Side-chain changes in a minibinder against a DUF2849 domain-containing protein

Target, a DUF2849 domain-containing protein from Alphaproteobacteria: MALQVYTASLLKEGLVAYLCLEDGASSWTSDIRGATAGDGDLLETLKIAAEKAERDNLIIAPYVVDVLEAENGWKATTKREQIRADGPTIALPRDASAASTTDEGRKAA

Starting minibinder, 74 residues: SMMKARILKYLFERLQVLAPQYEPDYKEALLEKIFRMMSEQGKSEEEIEEEFDEAIDKGAIAGLKALHDKVNNQ

Folding the sequences together gives this model.
Amino acid sequence: MALQVYTASLLKEGLVAYLCLEDGASSWTSDIRGATAGDGDLLETLKIAAEKAERDNLIIAPYVVDVLEAENGWKATTKREQIRADGPTIALPRDASAASTTDEGRKAA
Amino acid sequence: SMMKARILKYLFERLQVLAPQYEPDYKEALLEKIFRMMSEQGKSEEEIEEEFDEAIDKGAIAGLKALHDKVNNQ
Repeated sequence: MALQVYTASLLKEGLVAYLCLEDGASSWTSDIRGATAGDGDLLETLKIAAEKAERDNLIIAPYVVDVLEAENGWKATTKREQIRADGPTIALPRDASAASTTDEGRKAA
Repeated sequence: SMMKARILKYLFERLQVLAPQYEPDYKEALLEKIFRMMSEQGKSEEEIEEEFDEAIDKGAIAGLKALHDKVNNQ
């Protein structure tokens, strides 16, 4: 089953980011492995969050990327998107704990 | 429109020279967003080009972000 994540560019930094939903709160992470992937109703929820982020001028040009499960999180299905995901990464402030580049906590996801 | 496409291509080419450190997709998206915002406010394509040129002259990407903020507050 093909799942999708939302990606965009951060408006201020110009960096690649991926949408994460955690406990109903959205955030944007530099690491695709920590992104929220979904289909159906979850994907619609992700779409609404991405559209709000664009309206709030946090990100620009949101679009979906097809992903498959891998051992340590999500992996894009195309080489272009794999390269884009592996590009320059800067730790994004997602929560109060850190600006680290790792996915959510220490798990591979 | 053909005029919009010409203006965006011209502006993108300026940014490729002045701000090569930024990804091409980001620069295109930023130009498209600001262009759409100004167009929705009723500005002519000539006015839009002039405002973009002034913004880029002031500081390339930083100038465009300032233009975005200005337009967003109108």

The site centred on target loop residues Leu11, Lys12, Asn57 and Ile60, beside strand residues Ser9 and Gly14. Binder helix 2 presented Tyr26, Ala29, Leu30 and Lys33 to this patch, while its Asp25 formed a salt bridge with target Arg80. Helix 4 added Lys65, His68 and Asn72. Nothing was measured; all structures and outcomes here were computed.

With Y22V, the modelled complex seemed more loosely bound than the start. Binder loop residue Tyr22 had only grazed target Glu13; valine made no steady contact, and the pose shifted. So faint a contact did not explain the loss. The start remained the working design.

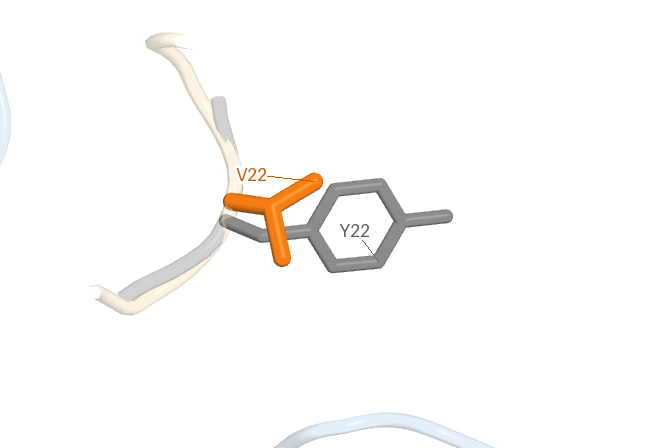
Y22V, with the old binder laid onto the new pose, the old side chain gray and the new orange; target residues, otherwise blue, are too distant to be drawn. Dashes in these pictures mark polar contacts in a single prediction; the description keeps to bonds found in a majority of the models.

Computed for Y26F with K65R was weaker binding. Phenylalanine kept to target Ser9, Gly14 and Ile60 but lost tyrosine's packing and backbone hydrogen bond at Leu11, and binder Leu30 left target Ile60. Arg65 engaged target Lys12 as lysine had, making the missing hydroxyl the likelier cause, though neither change was isolated.

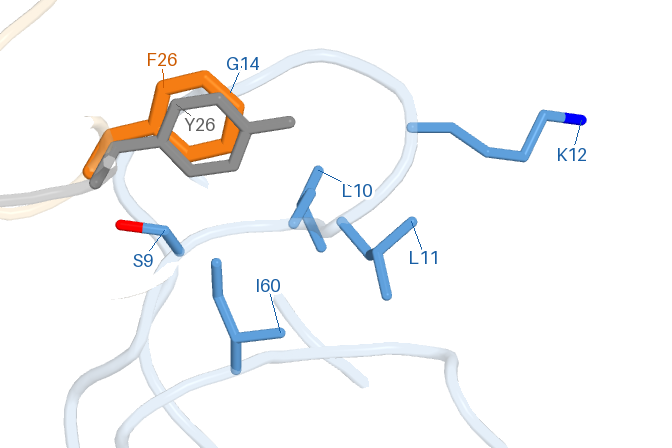
Y26F beside target Ser9, Leu11, Gly14 and Ile60.

Predicted affinity for K33Y declined from the working design. Tyrosine retained lysine's contacts with target Leu11, Asn57 and Ile60 and added packing and a backbone hydrogen bond at Glu54. The pose shifted, however, suggesting that the rigid ring fitted less easily than a flexible chain.

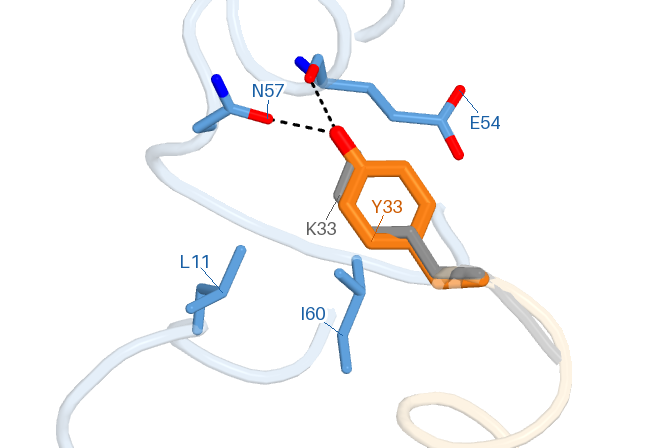
K33Y near target Leu11, Glu54, Asn57 and Ile60, with the old binder laid onto the new pose.

What R36A and H68F did together was boost predicted binding. Alanine removed a marginal contact between helix 2 and target Glu54, while Phe68 lay against target Leu11 and Asn57 as histidine had. The binder repositioned, bringing its Tyr22 onto target Gly14 and its Glu23 into a salt bridge with target Arg84. These loop contacts may explain the gain, which could not be assigned to either change. Both entered the working design.

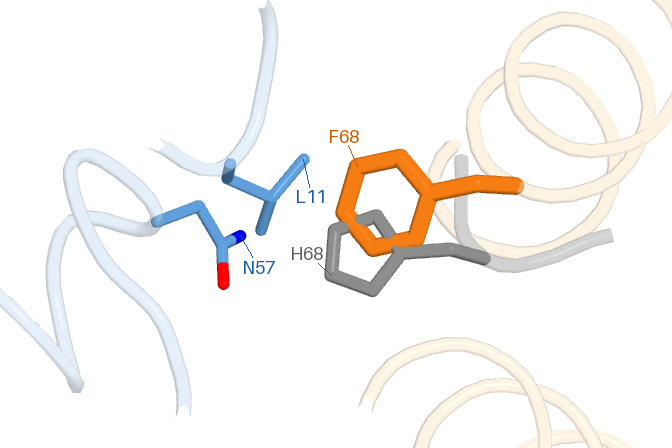
H68F beside target Leu11 and Asn57.

The binder with E23A and F68S was predicted to be far weaker than the working design. Alanine removed the charge paired with target Arg84, and serine removed the ring resting on target Leu11 and Asn57. The mutant could not be placed reliably, so its own contacts were unknown.

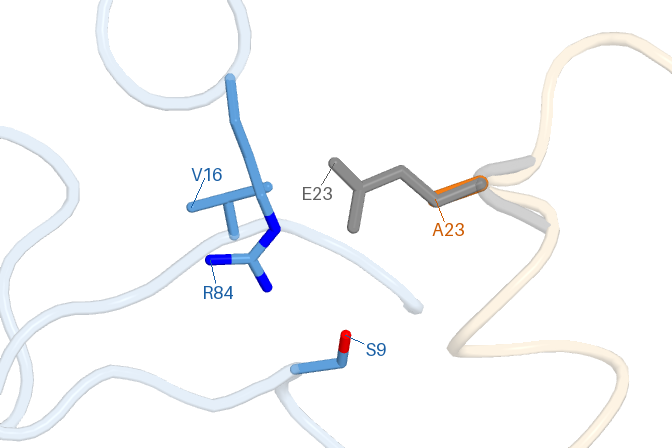
E23A laid onto the earlier pose, near target Ser9, Val16 and Arg84.

With E23D and Y26F, the modelled complex seemed much more loosely bound. Aspartate, a methylene shorter than glutamate, lost target Arg84 and merely brushed Gly14 and Val16. Phe26 again lost target Leu11, and binder Lys33 let go of target Leu11 and Asn57. Two chemically conservative changes had together disturbed much of the interface.

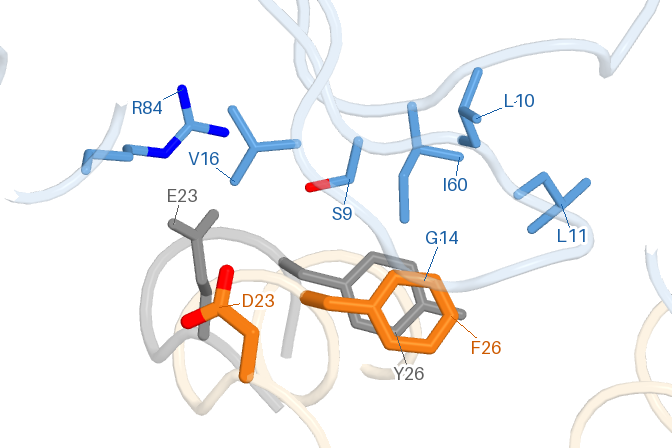
Y26F and E23D with target Ser9, Leu11, Gly14, Val16, Ile60 and Arg84.

For K65L, the computation gave tighter binding. Lysine on helix 4 had touched target Lys12 and hydrogen-bonded to its backbone. Leucine gave up that bond but packed against both Leu11 and Lys12 of the target, plausibly gaining by covering nonpolar surface and removing a positive charge beside another. K65L was carried forward.

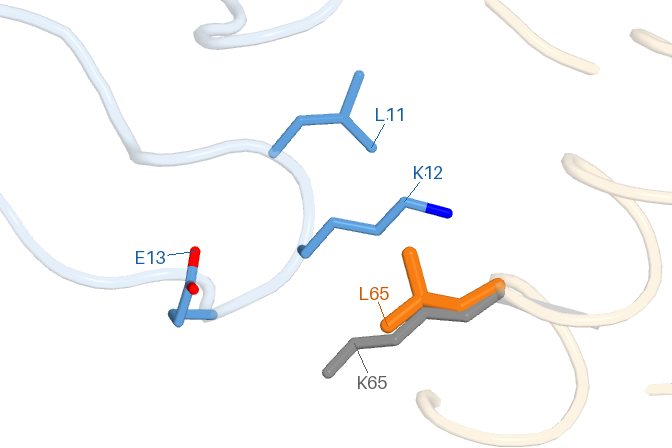
K65L beside target Leu11, Lys12 and Glu13.

Predicted affinity for Y26F with L65W fell below the working design. This time Phe26 kept all of tyrosine's packing partners and lost only the hydrogen bond to the target Leu11 backbone. Trp65 bonded to that backbone and lay on target Lys12 and Glu13, but lacked leucine's packing against Leu11. Either loss could have mattered.

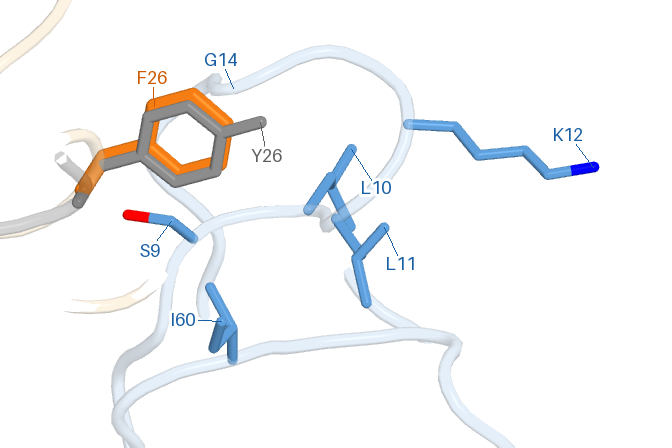
Y26F among target Ser9, Leu11, Lys12, Gly14 and Ile60.

What K33Y did on this working design was sharply reduce predicted binding. Tyrosine held target Asn57 and Ile60 but lost Leu11, the pose moved, and a salt bridge from binder Asp69 to target Lys12 broke. The ring had now displaced the binder in two backgrounds, suggesting a poor fit.

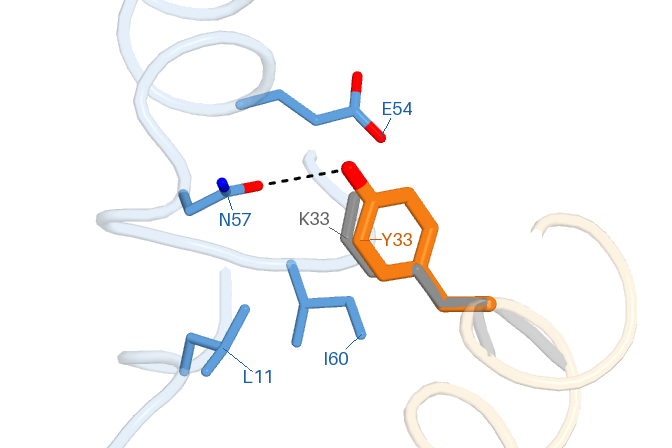
K33Y with target Leu11, Glu54, Asn57 and Ile60, the old binder overlaid on the new pose.

The binder with Q21E and F52M was comparable to the working design in predicted binding. In the binder loop, Glu21 reached target Ile90, where glutamine had made no steady contact. Position 52 on helix 3 stayed off the interface with either side chain. Neither change was kept.

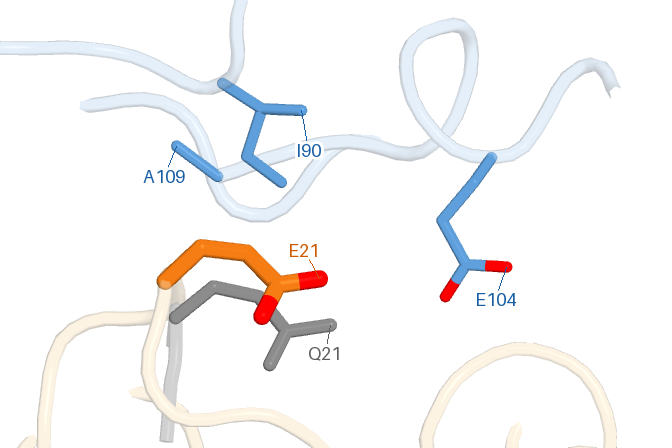
Q21E near target Ile90, Glu104 and Ala109.

With Y22K and E23Y, the complex seemed far more loosely bound in the prediction. The changes removed the ring lying on target Gly14 and the carboxylate facing target Arg84, and no dependable placement emerged. This suggested that the binder loop helped hold the pose.

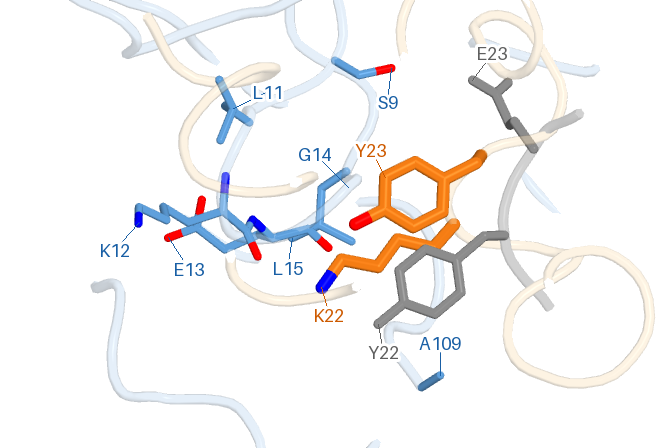
Y22K and E23Y laid onto the earlier pose, near target Ser9, Leu11, Glu13 and Gly14.

Computed for Y22I with F68L was much weaker binding. Ile22 lost target Gly14, while Leu68 kept target Leu11 but not Asn57. The binder shifted, its Lys33 leaving target Leu11 and its Asp69 leaving target Lys12. Glycine exposes backbone that a flat ring can cover, and branched isoleucine may have matched it poorly, though F68L could share the blame.

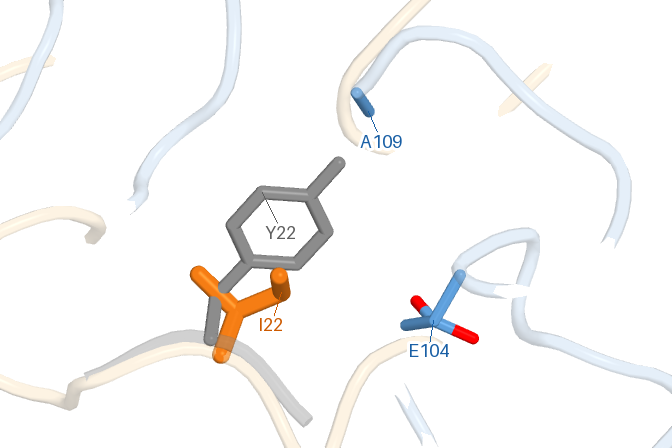
Y22I near target Glu104 and Ala109, with the old binder laid onto the new pose.

Predicted affinity for A29L with L30I dropped from the working design. On helix 2, Leu29 added target Ala61 to alanine's contact with Ile60, and Ile30 met target Leu11 where leucine had skimmed Ile60. Elsewhere, binder Tyr22 lost target Gly14, Glu23 its salt bridge to target Arg84, and Tyr26 its contact with target Ser9. Extra bulk or altered branching beneath the helix may have pried these apart.

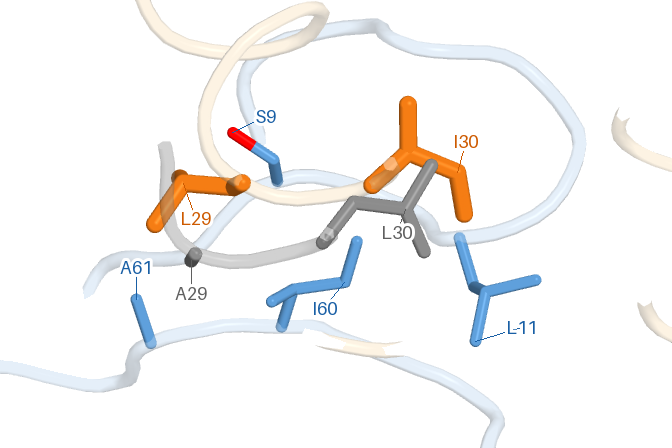
A29L and L30I beside target Ser9, Leu11, Ile60 and Ala61.

What E23D and L30Y did was greatly reduce predicted binding. Asp23 kept the salt bridge to target Arg84 this time, but not glutamate's packing against it. Tyr30 spread over target Leu11 and Ile60, and binder Asp69 parted from target Lys12. The shorter acid, the larger ring or both may have been responsible.

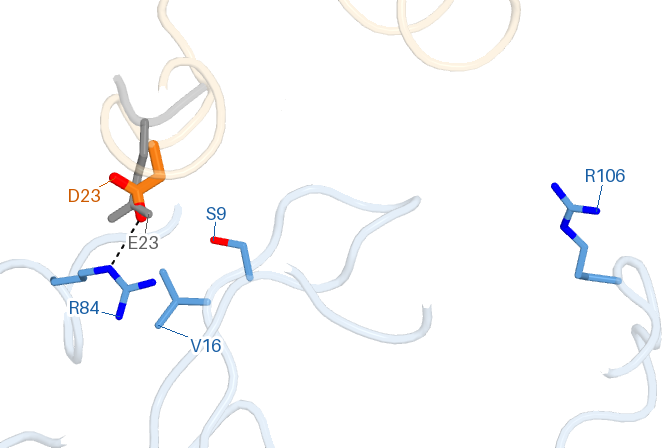
E23D near target Ser9, Val16, Arg84 and Arg106.

The binder with D25I was predicted to bind about as well as the working design. Isoleucine on helix 2 traded the salt bridge with target Arg80 for packing against target Ala61 and Tyr63. The exchange appeared even, and Asp25 stayed.

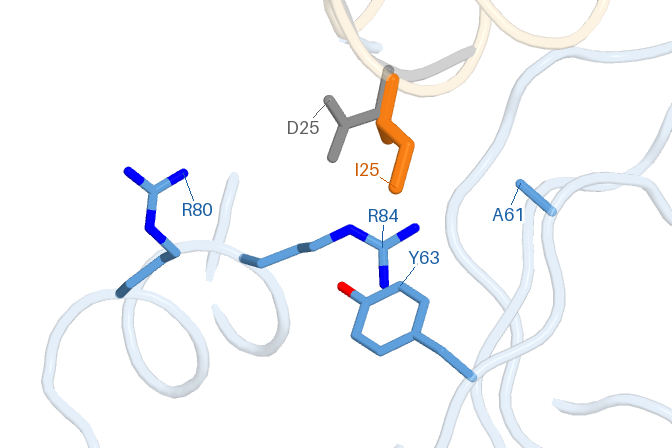
D25I beside target Ala61, Tyr63, Arg80 and Arg84.

With Q21E and I34L, the modelled complex seemed about as tightly bound as before. Glu21 only grazed target Ile90, and neither residue at position 34 on helix 2 engaged the target. The working design was left unchanged.

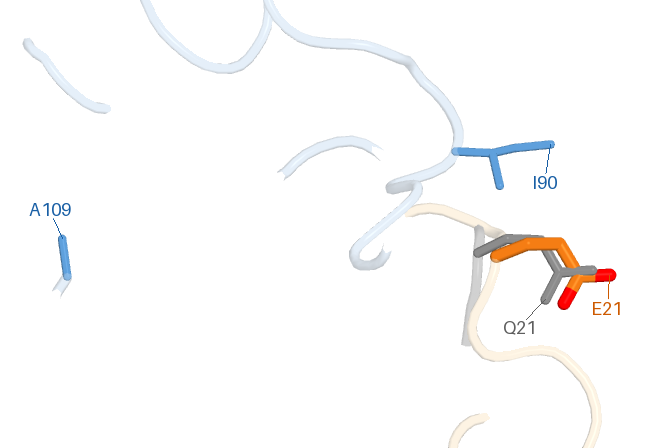
Q21E near target Ile90 and Ala109.

Computed for D25Q with F68H was tighter binding. Gln25 replaced the salt bridge with hydrogen bonds to target Tyr63 and Arg80 and packed against Tyr63 and Arg84; its longer chain ends in an amide that can both donate and accept. The restored His68 touched only target Asn57, losing Leu11. Binder Lys33 also left target Leu11, and Asp69 left target Lys12. The added contacts pointed to Gln25, but it was never tested alone. Both changes were kept.

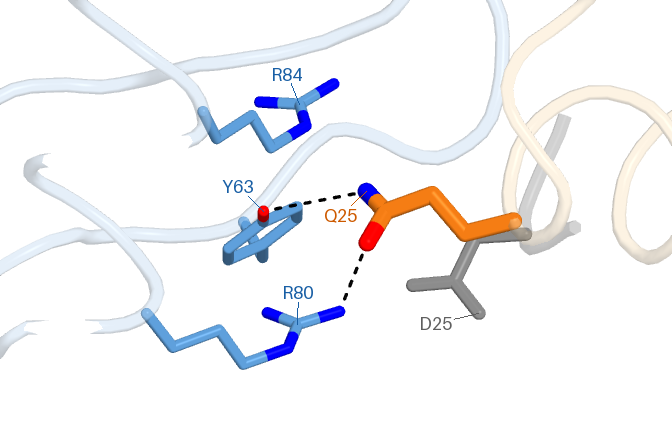
D25Q beside target Tyr63, Arg80 and Arg84.

This mutant was the best overall, with far better predicted binding than the start and a confidently modelled interface. It differed from the start by D25Q, R36A and K65L.

Final minibinder: SMMKARILKYLFERLQVLAPQYEPQYKEALLEKIFAMMSEQGKSEEEIEEEFDEAIDKGAIAGLLALHDKVNNQ

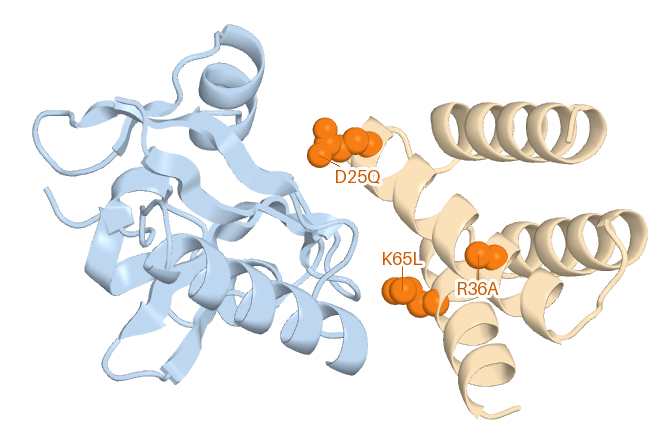
The final complex, with the target pale blue, the binder pale orange and side chains differing from the start as orange spheres.

The predictions favored a binder that covered target Leu11 and Ile60 without crowding them. On helix 2, that meant Tyr26 with its hydrogen bond to the target backbone, small Ala29, Leu30, and flexible Lys33 reaching target Asn57. On helix 4, they favored nonpolar Leu65 and a ring at position 68, either histidine or phenylalanine. In the binder loop, they favored aromatic Tyr22 over target Gly14 and the long acidic Glu23 against target Arg84. Position 25 did not need a charge, and the best design placed glutamine there between target Tyr63 and Arg80. The changes tried at binder positions 21, 34 and 52 mattered little.

The predictions argued directly against tyrosine at binder position 33 and valine at 22. From paired changes only, they also disfavored phenylalanine at 26, shortening or neutralizing Glu23, tryptophan at 65, losing the ring at 68, and bulkier or differently branched residues at 29 and 30. New local contacts were no guarantee of better predicted binding when the rest of the interface gave way.